# Designing a minibinder against a Methylobacterium DUF3862 domain-containing protein

Target sequence: MSNLQYTAALAVLLAFGIVPATASECRATRAAYGALKHGMPYHRVVEILGCPGRTVTRMSIGETRRTTYAWQGTGRYGANLTLSFRNGQLTGKSQLGLN

Starting binder: SDGEVVVRVEVEIPPGPESLEQGYVINRQMFLDAIDEARSEEVRRVIRRMFERFERRFRRAMARIEDRGKREVARVLVDQ

The two are predicted to dock like this:
Amino acid sequence: MSNLQYTAALAVLLAFGIVPATASECRATRAAYGALKHGMPYHRVVEILGCPGRTVTRMSIGETRRTTYAWQGTGRYGANLTLSFRNGQLTGKSQLGLN
Amino acid sequence: SDGEVVVRVEVEIPPGPESLEQGYVINRQMFLDAIDEARSEEVRRVIRRMFERFERRFRRAMARIEDRGKREVARVLVDQ
Repeated sequence: MSNLQYTAALAVLLAFGIVPATASECRATRAAYGALKHGMPYHRVVEILGCPGRTVTRMSIGETRRTTYAWQGTGRYGANLTLSFRNGQLTGKSQLGLN
Repeated sequence: SDGEVVVRVEVEIPPGPESLEQGYVINRQMFLDAIDEARSEEVRRVIRRMFERFERRFRRAMARIEDRGKREVARVLVDQ
């Protein structure tokens, strides 16, 4: 890779006056998973896990909305968790391999 | 009263076998809960039909992973 690529990237970040976000990488822990409770609103879940999840499923039936989200987790390779929500409230959680 | 209920379902199949299994478990329960909650047989039938499509997509995705695993094992055994 050339030195020009590094210089251009740095200049763009400085030109906007933005320090790169250092908390962009997020992996859910077994402890954080254990803290999640039925009925918890999504924004609270995001606070506990440290980042928003990746949308997996959206389902709308009339005015009822159900969504599932996935996070990568700490632990063995492929460790992950999936959460389901009904109208923005946690209704189910499932994990594999978290530590 | 209104005889129209809009049902929309969007599902993204997870990329790996662990995520695929987790995705199946949680989404299956979501469909079952939605079927239980449906207020008319018409809506229930639509949700059940979408659930059957989800099940077929899941089986197809799992079959692809199993087939890849079988080929990889066979190749290793032959090369010994």

Every structure and outcome here reflects a computer prediction of the interface, not a laboratory measurement.

## The face of the first helix

Would p.Ile26Met be considered an affinity-maturing substitution in the binder?

No, it erodes predicted affinity, so the starting binder remains the reference, the best design so far. Ile26 rests on target Thr68, Thr82 and Gly92 to Ser94. Methionine reaches target Leu83 and Ser84 but leaves Thr68, suggesting that a compact, branched side chain fits this sheet better.

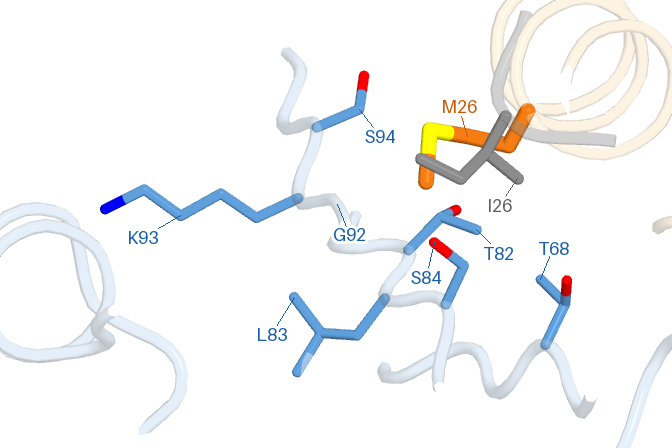
Binder p.Ile26Met (old side chain gray, new orange) is shown with target residues (blue) including Thr68, Thr82 and Ser84. Dashes in these pictures mark polar contacts in a single prediction; the text counts only contacts that most of the models share.

Is the p.Asn27Ser mutant a stronger binder than the reference?

No, it is predicted to be equivalent and is not kept. Serine preserves asparagine's hydrogen bonds to target Thr57 and Thr68, with small packing shifts elsewhere. Either small polar side chain seems to suit these hydroxyl-bearing partners.

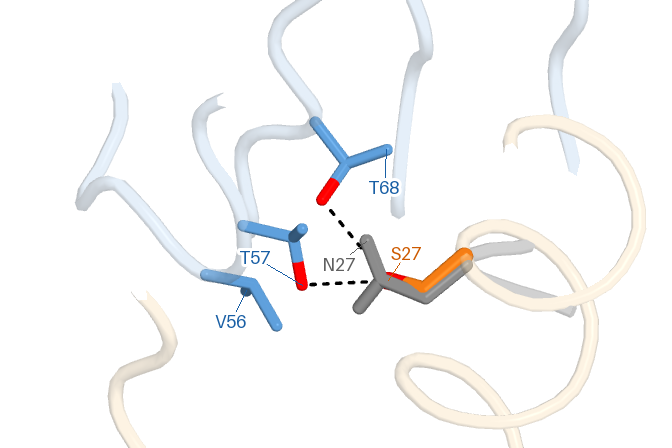
Binder p.Asn27Ser appears by target Val56, Thr57 and Thr68, with the old binder overlaid on the new pose.

Could you say whether p.Glu37Gln is favourable for binding?

It is predicted to be strongly unfavourable and is dropped. Glu37 forms salt bridges with target Arg66 and Arg86, whereas the mutant cannot be placed reliably on the target. Glutamine is similar in size but neutral, so the charge probably matters.

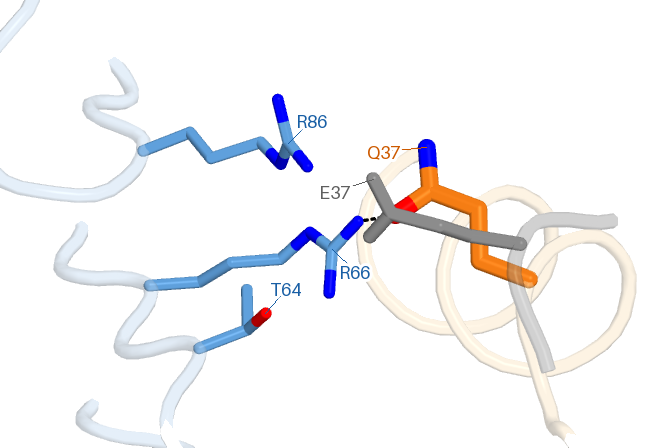
Binder p.Glu37Gln is shown with target Thr64, Arg66 and Arg86.

Would p.Met30Gln mature affinity?

No, modelled affinity falls, and methionine stays. Met30 lies against target Thr57 and Arg66. Glutamine hydrogen-bonds to target Arg66, Thr68 and the Thr67 backbone and touches Ser84, but loses Thr57. The new bonds may not repay the cost of stripping water from an amide.

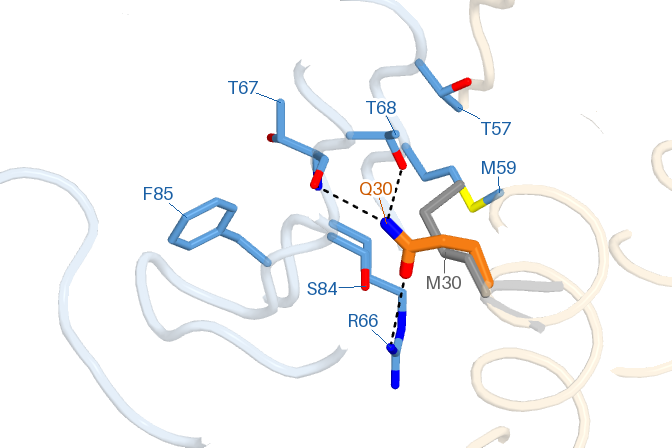
Binder p.Met30Gln sits among target residues including Thr57, Arg66, Thr67 and Thr68.

Does the p.Ala34Asn mutant bind more strongly than the reference?

No, it is predicted to be far weaker and is discarded. Ala34 only grazes target Met59, Ile61 and Arg66, yet asparagine leaves the binding arrangement uncertain. There may be too little room here for a larger, polar group.

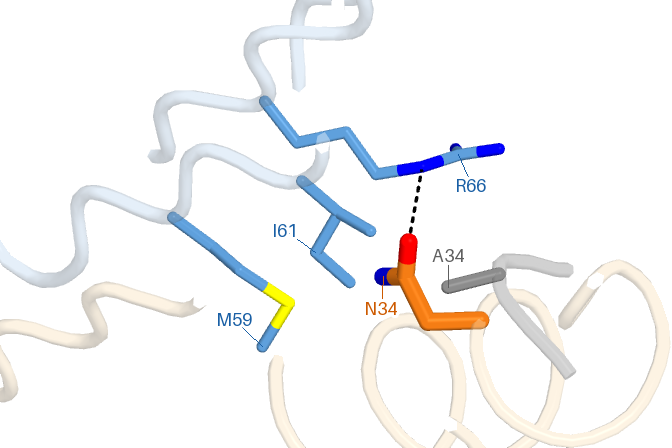
Binder p.Ala34Asn is drawn with target Met59, Ile61 and Arg66.

## The paired strand and its neighbours

Is p.Val11Met a favourable substitution?

It is neutral in the prediction, so valine stays. Both side chains contact target Thr57 from the binder's first strand. The extra length brings no evident benefit, nor does a new contact between binder Glu18 and target Gly78.

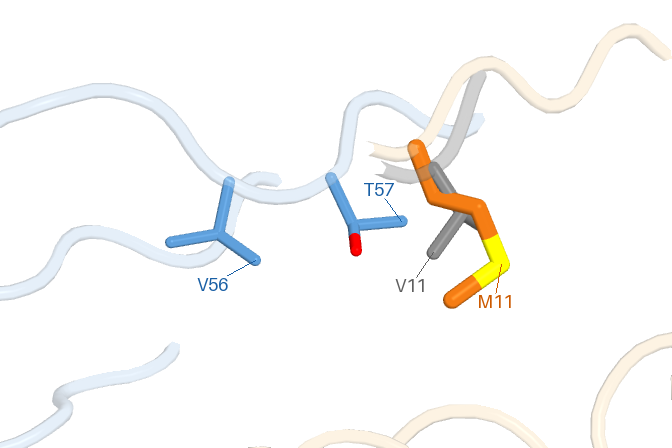
Binder p.Val11Met appears beside target Val56 and Thr57.

Would p.Val6Ala count as affinity maturation?

No, predicted affinity stays flat, and the reference stands. This loop residue hydrogen-bonds to target Gly62, backbone to backbone, and trimming its side chain leaves that bond intact.

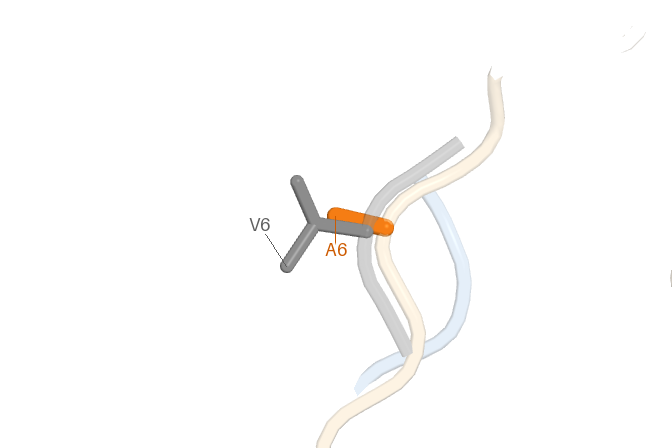
Binder p.Val6Ala has no target residue close enough to be drawn.

Is the p.Phe31Thr mutant a stronger binder than the reference?

No, computed binding is far weaker, and it is dropped. Phe31, on the first helix, presses against target Met59; with threonine, no dependable complex emerges. Aromatic rings pair well with methionine, and a small polar group probably cannot supply that hydrophobic surface.

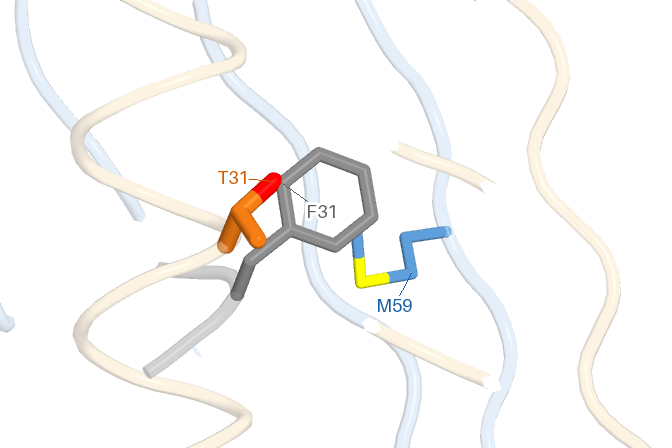
Binder p.Phe31Thr is shown with target Met59.

Could you say whether p.Val6Thr favours binding?

It is predicted to be neither favourable nor harmful and is not kept. Threonine swaps a methyl for a hydroxyl, while the backbone bond to target Gly62 persists, apparently indifferent to the added polarity.

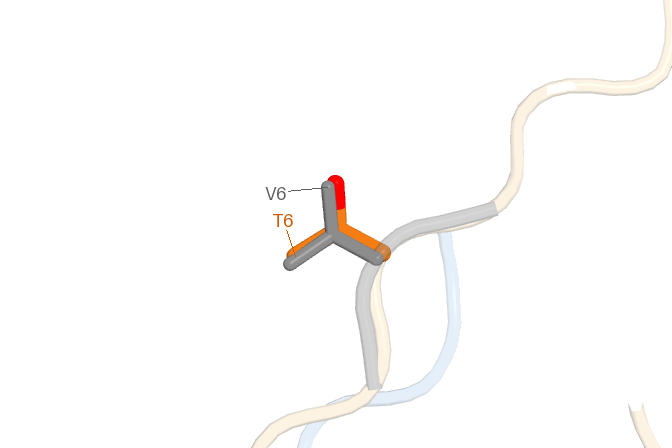
Binder p.Val6Thr appears with no target residue near enough to show.

Would p.Val6Asp be an affinity-maturing substitution?

No, modelled affinity stays flat, and valine remains. Even a charged residue retains the bond to target Gly62. Together with alanine and threonine, this suggests that the position contributes through its main chain.

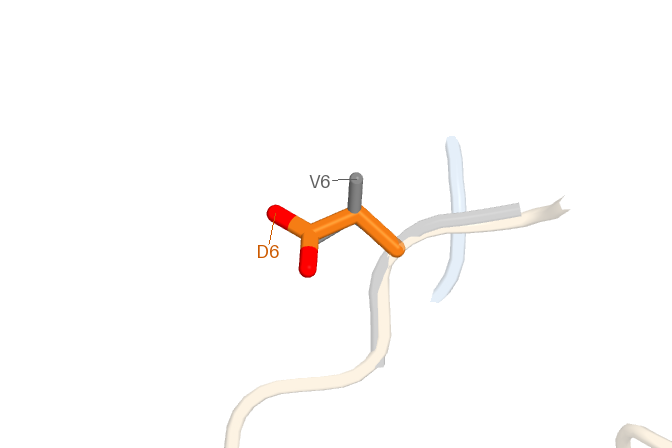
Binder p.Val6Asp is shown without target residues, none being close enough.

Does the p.Glu10Gln mutant bind more strongly than the reference?

No, predicted binding is equivalent, so it is not adopted. Glutamine loses the salt bridge to target Arg58 but keeps the backbone hydrogen bond to it. Strand pairing appears to matter more here than charge.

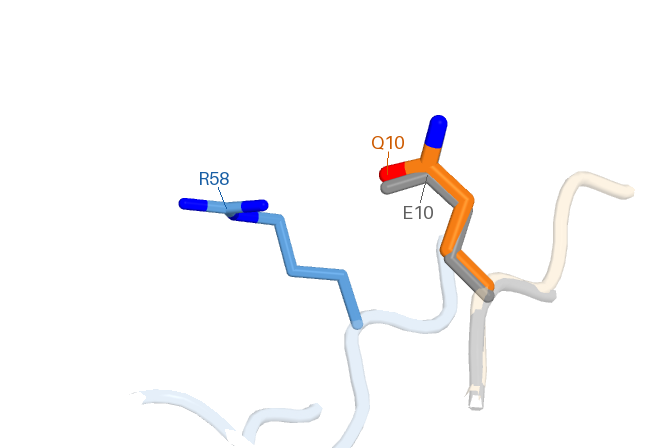
Binder p.Glu10Gln is drawn beside target Arg58.

Is p.Arg8Asp favourable for binding the target?

No, the prediction is unfavourable, and arginine stays. Arg8 shares a backbone hydrogen bond with target Ser60, whereas aspartate only brushes target Arg58, Met59 and Ser60. Aspartate is a poor strand former and may loosen the pairing.

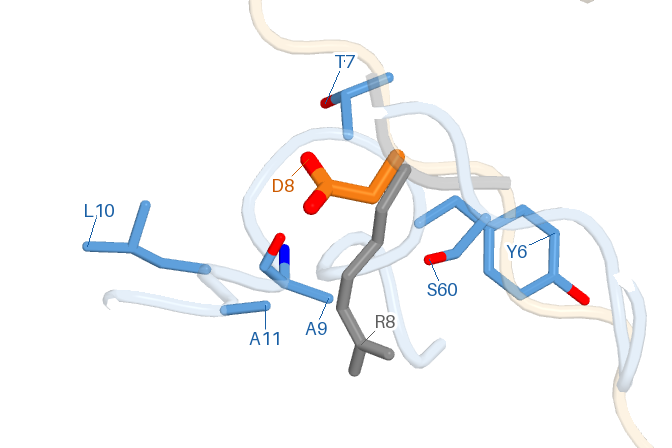
Binder p.Arg8Asp is shown with target residues including Tyr6, Leu10 and Ser60, with the old binder overlaid on the new pose.

Would p.Phe31Val mature affinity?

No, it sharply erodes predicted affinity and is discarded. Phenylalanine's packing against target Met59 gives way to an unreliable placement of the binder. Valine is nonpolar yet fares like threonine, so the ring's bulk or aromatic character is probably needed.

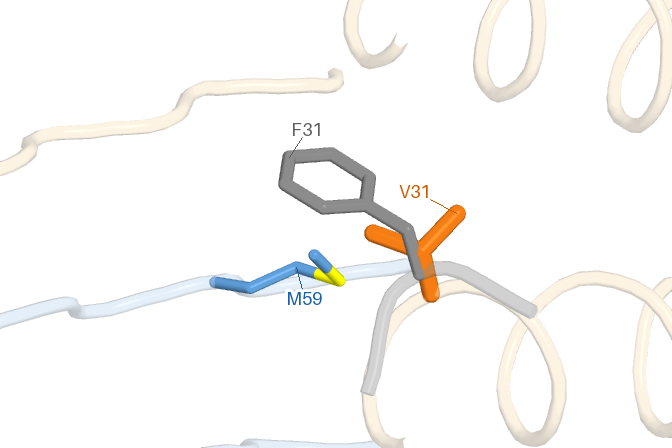
Binder p.Phe31Val appears by target Met59, with the mutant overlaid on the earlier pose.

## The helices and the loop after the strand

Is the p.Gln22Tyr mutant a stronger binder than the reference?

No, it is predicted to be weaker, and glutamine stays. Early in the first helix, Gln22 touches target Asn80, Gln95 and Leu96, and hydrogen-bonds to the Ser94 side chain and the Ser94 and Gln95 backbones. Tyrosine retains only Asn80, probably because its rigid ring cannot reproduce the amide's geometry.

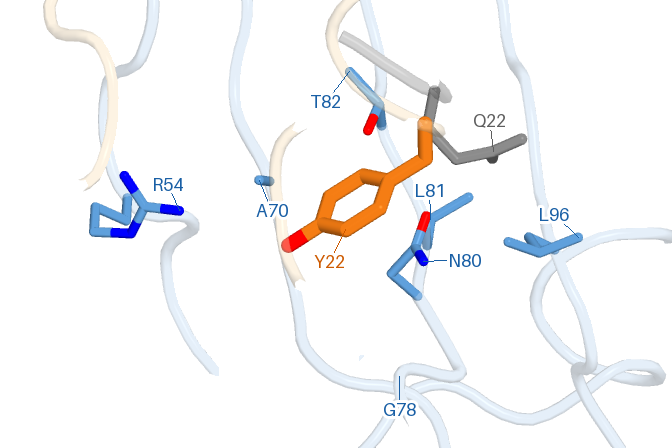
Binder p.Gln22Tyr sits among target residues including Asn80, Thr82 and Leu96.

Could you say whether p.Gly16Glu is favourable?

Yes, it favours predicted binding, and this mutant becomes the reference. Gly16, in the loop before the first helix, has no stable target contact, while glutamate forms a salt bridge with target Arg54. Binder Glu18 also trades target Leu96 for Gly78 and a backbone hydrogen bond with Asn80. The new charge pair plausibly drives the gain, perhaps helped by that rearrangement.

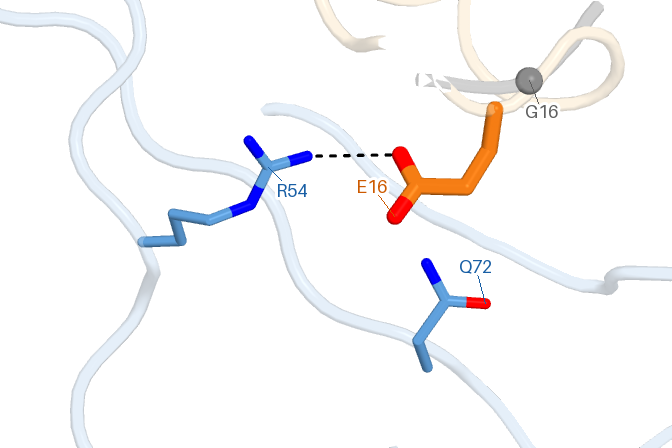
Binder p.Gly16Glu appears by target Arg54 and Gln72, with the old binder overlaid on the new pose.

Would p.Ile47Phe mature the affinity of this new reference?

No, computed affinity drops steeply, so isoleucine stays. From the second helix, Ile47 meets target Ile61; with phenylalanine, the complex can no longer be modelled with confidence. Both are hydrophobic, so the larger ring may crowd the interface or the binder's own core.

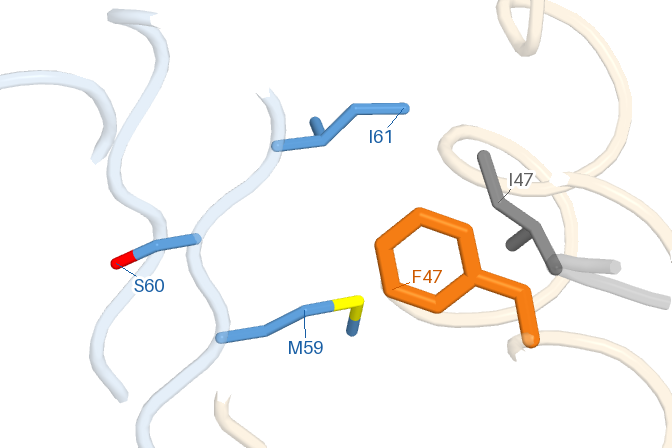
Binder p.Ile47Phe is shown with target Met59, Ser60 and Ile61.

Does the p.Ser19Met mutant bind more strongly than the reference?

Yes, it is predicted to be stronger and becomes the reference, retaining Glu16. Near the start of the first helix, Ser19 scarcely reaches target Gln72 and Asn80. Methionine settles against both and against target Ala70, so its longer, flexible chain probably covers surface that serine leaves open.

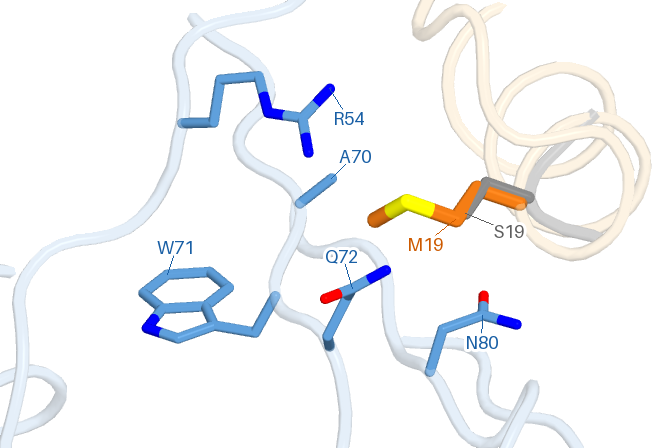
Binder p.Ser19Met is drawn with target residues including Ala70, Gln72 and Asn80.

Is p.Met30Val a favourable substitution?

No, it is predicted to be highly unfavourable and is dropped. In this reference, Met30 contacts target Thr57, Arg66 and Thr68. Valine keeps Arg66 and gains target Met59 but loses the threonines, and binder Pro14 leaves target Val56. Taken with the glutamine mutant, this suggests a need for both reach and nonpolar character.

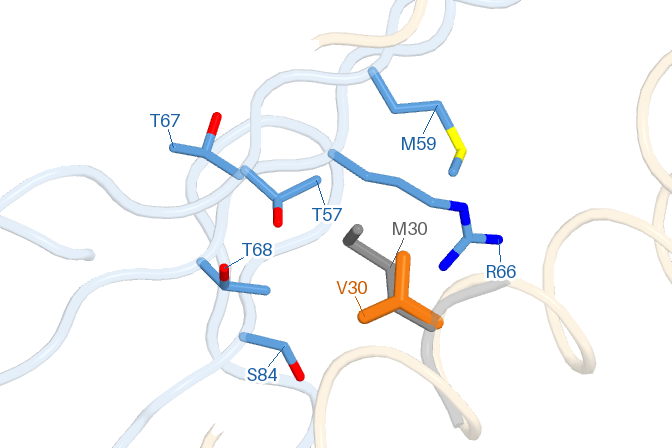
Binder p.Met30Val sits among target residues including Thr57, Met59, Arg66 and Thr68.

## The whole interface

The best design is p.Gly16Glu + p.Ser19Met, predicted to bind far better than the starting binder, with a confidently modelled interface.

Final binder: SDGEVVVRVEVEIPPEPEMLEQGYVINRQMFLDAIDEARSEEVRRVIRRMFERFERRFRRAMARIEDRGKREVARVLVDQ

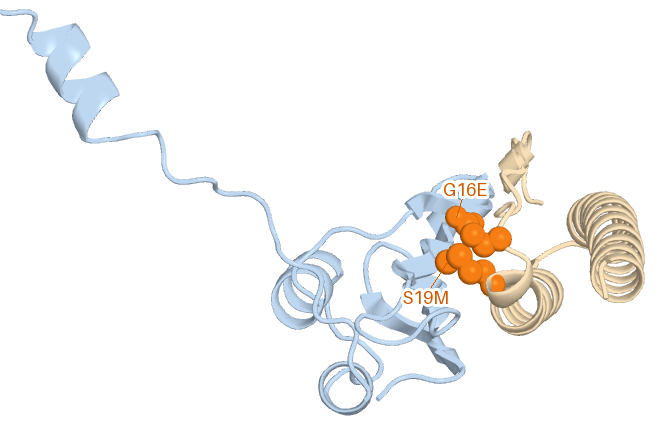
The final complex shows the target in pale blue, the binder in pale orange and the substituted side chains as orange spheres.

The predictions favour a binder that pairs its backbone with the target's Val56 to Gly62 stretch and lays a helix across the sheet. Along that pairing, binder positions 6, 10 and 11 tolerate the substitutions tried, but aspartate at 8 is disfavoured.

On the binder's helices, they favour closely fitted hydrophobic side chains: long methionines at 19 and 30, branched isoleucines at 26 and 47, an aromatic ring at 31 and a small alanine at 34. Hydrogen bonding is served by glutamine at 22 and asparagine or serine at 27. Acidic side chains are preferred at 16, facing target Arg54, and at 37, facing target Arg66 and Arg86.

Above all, the predictions argue against neutralising binder Glu37, shrinking Met30 or Phe31, and enlarging Ala34 or Ile47.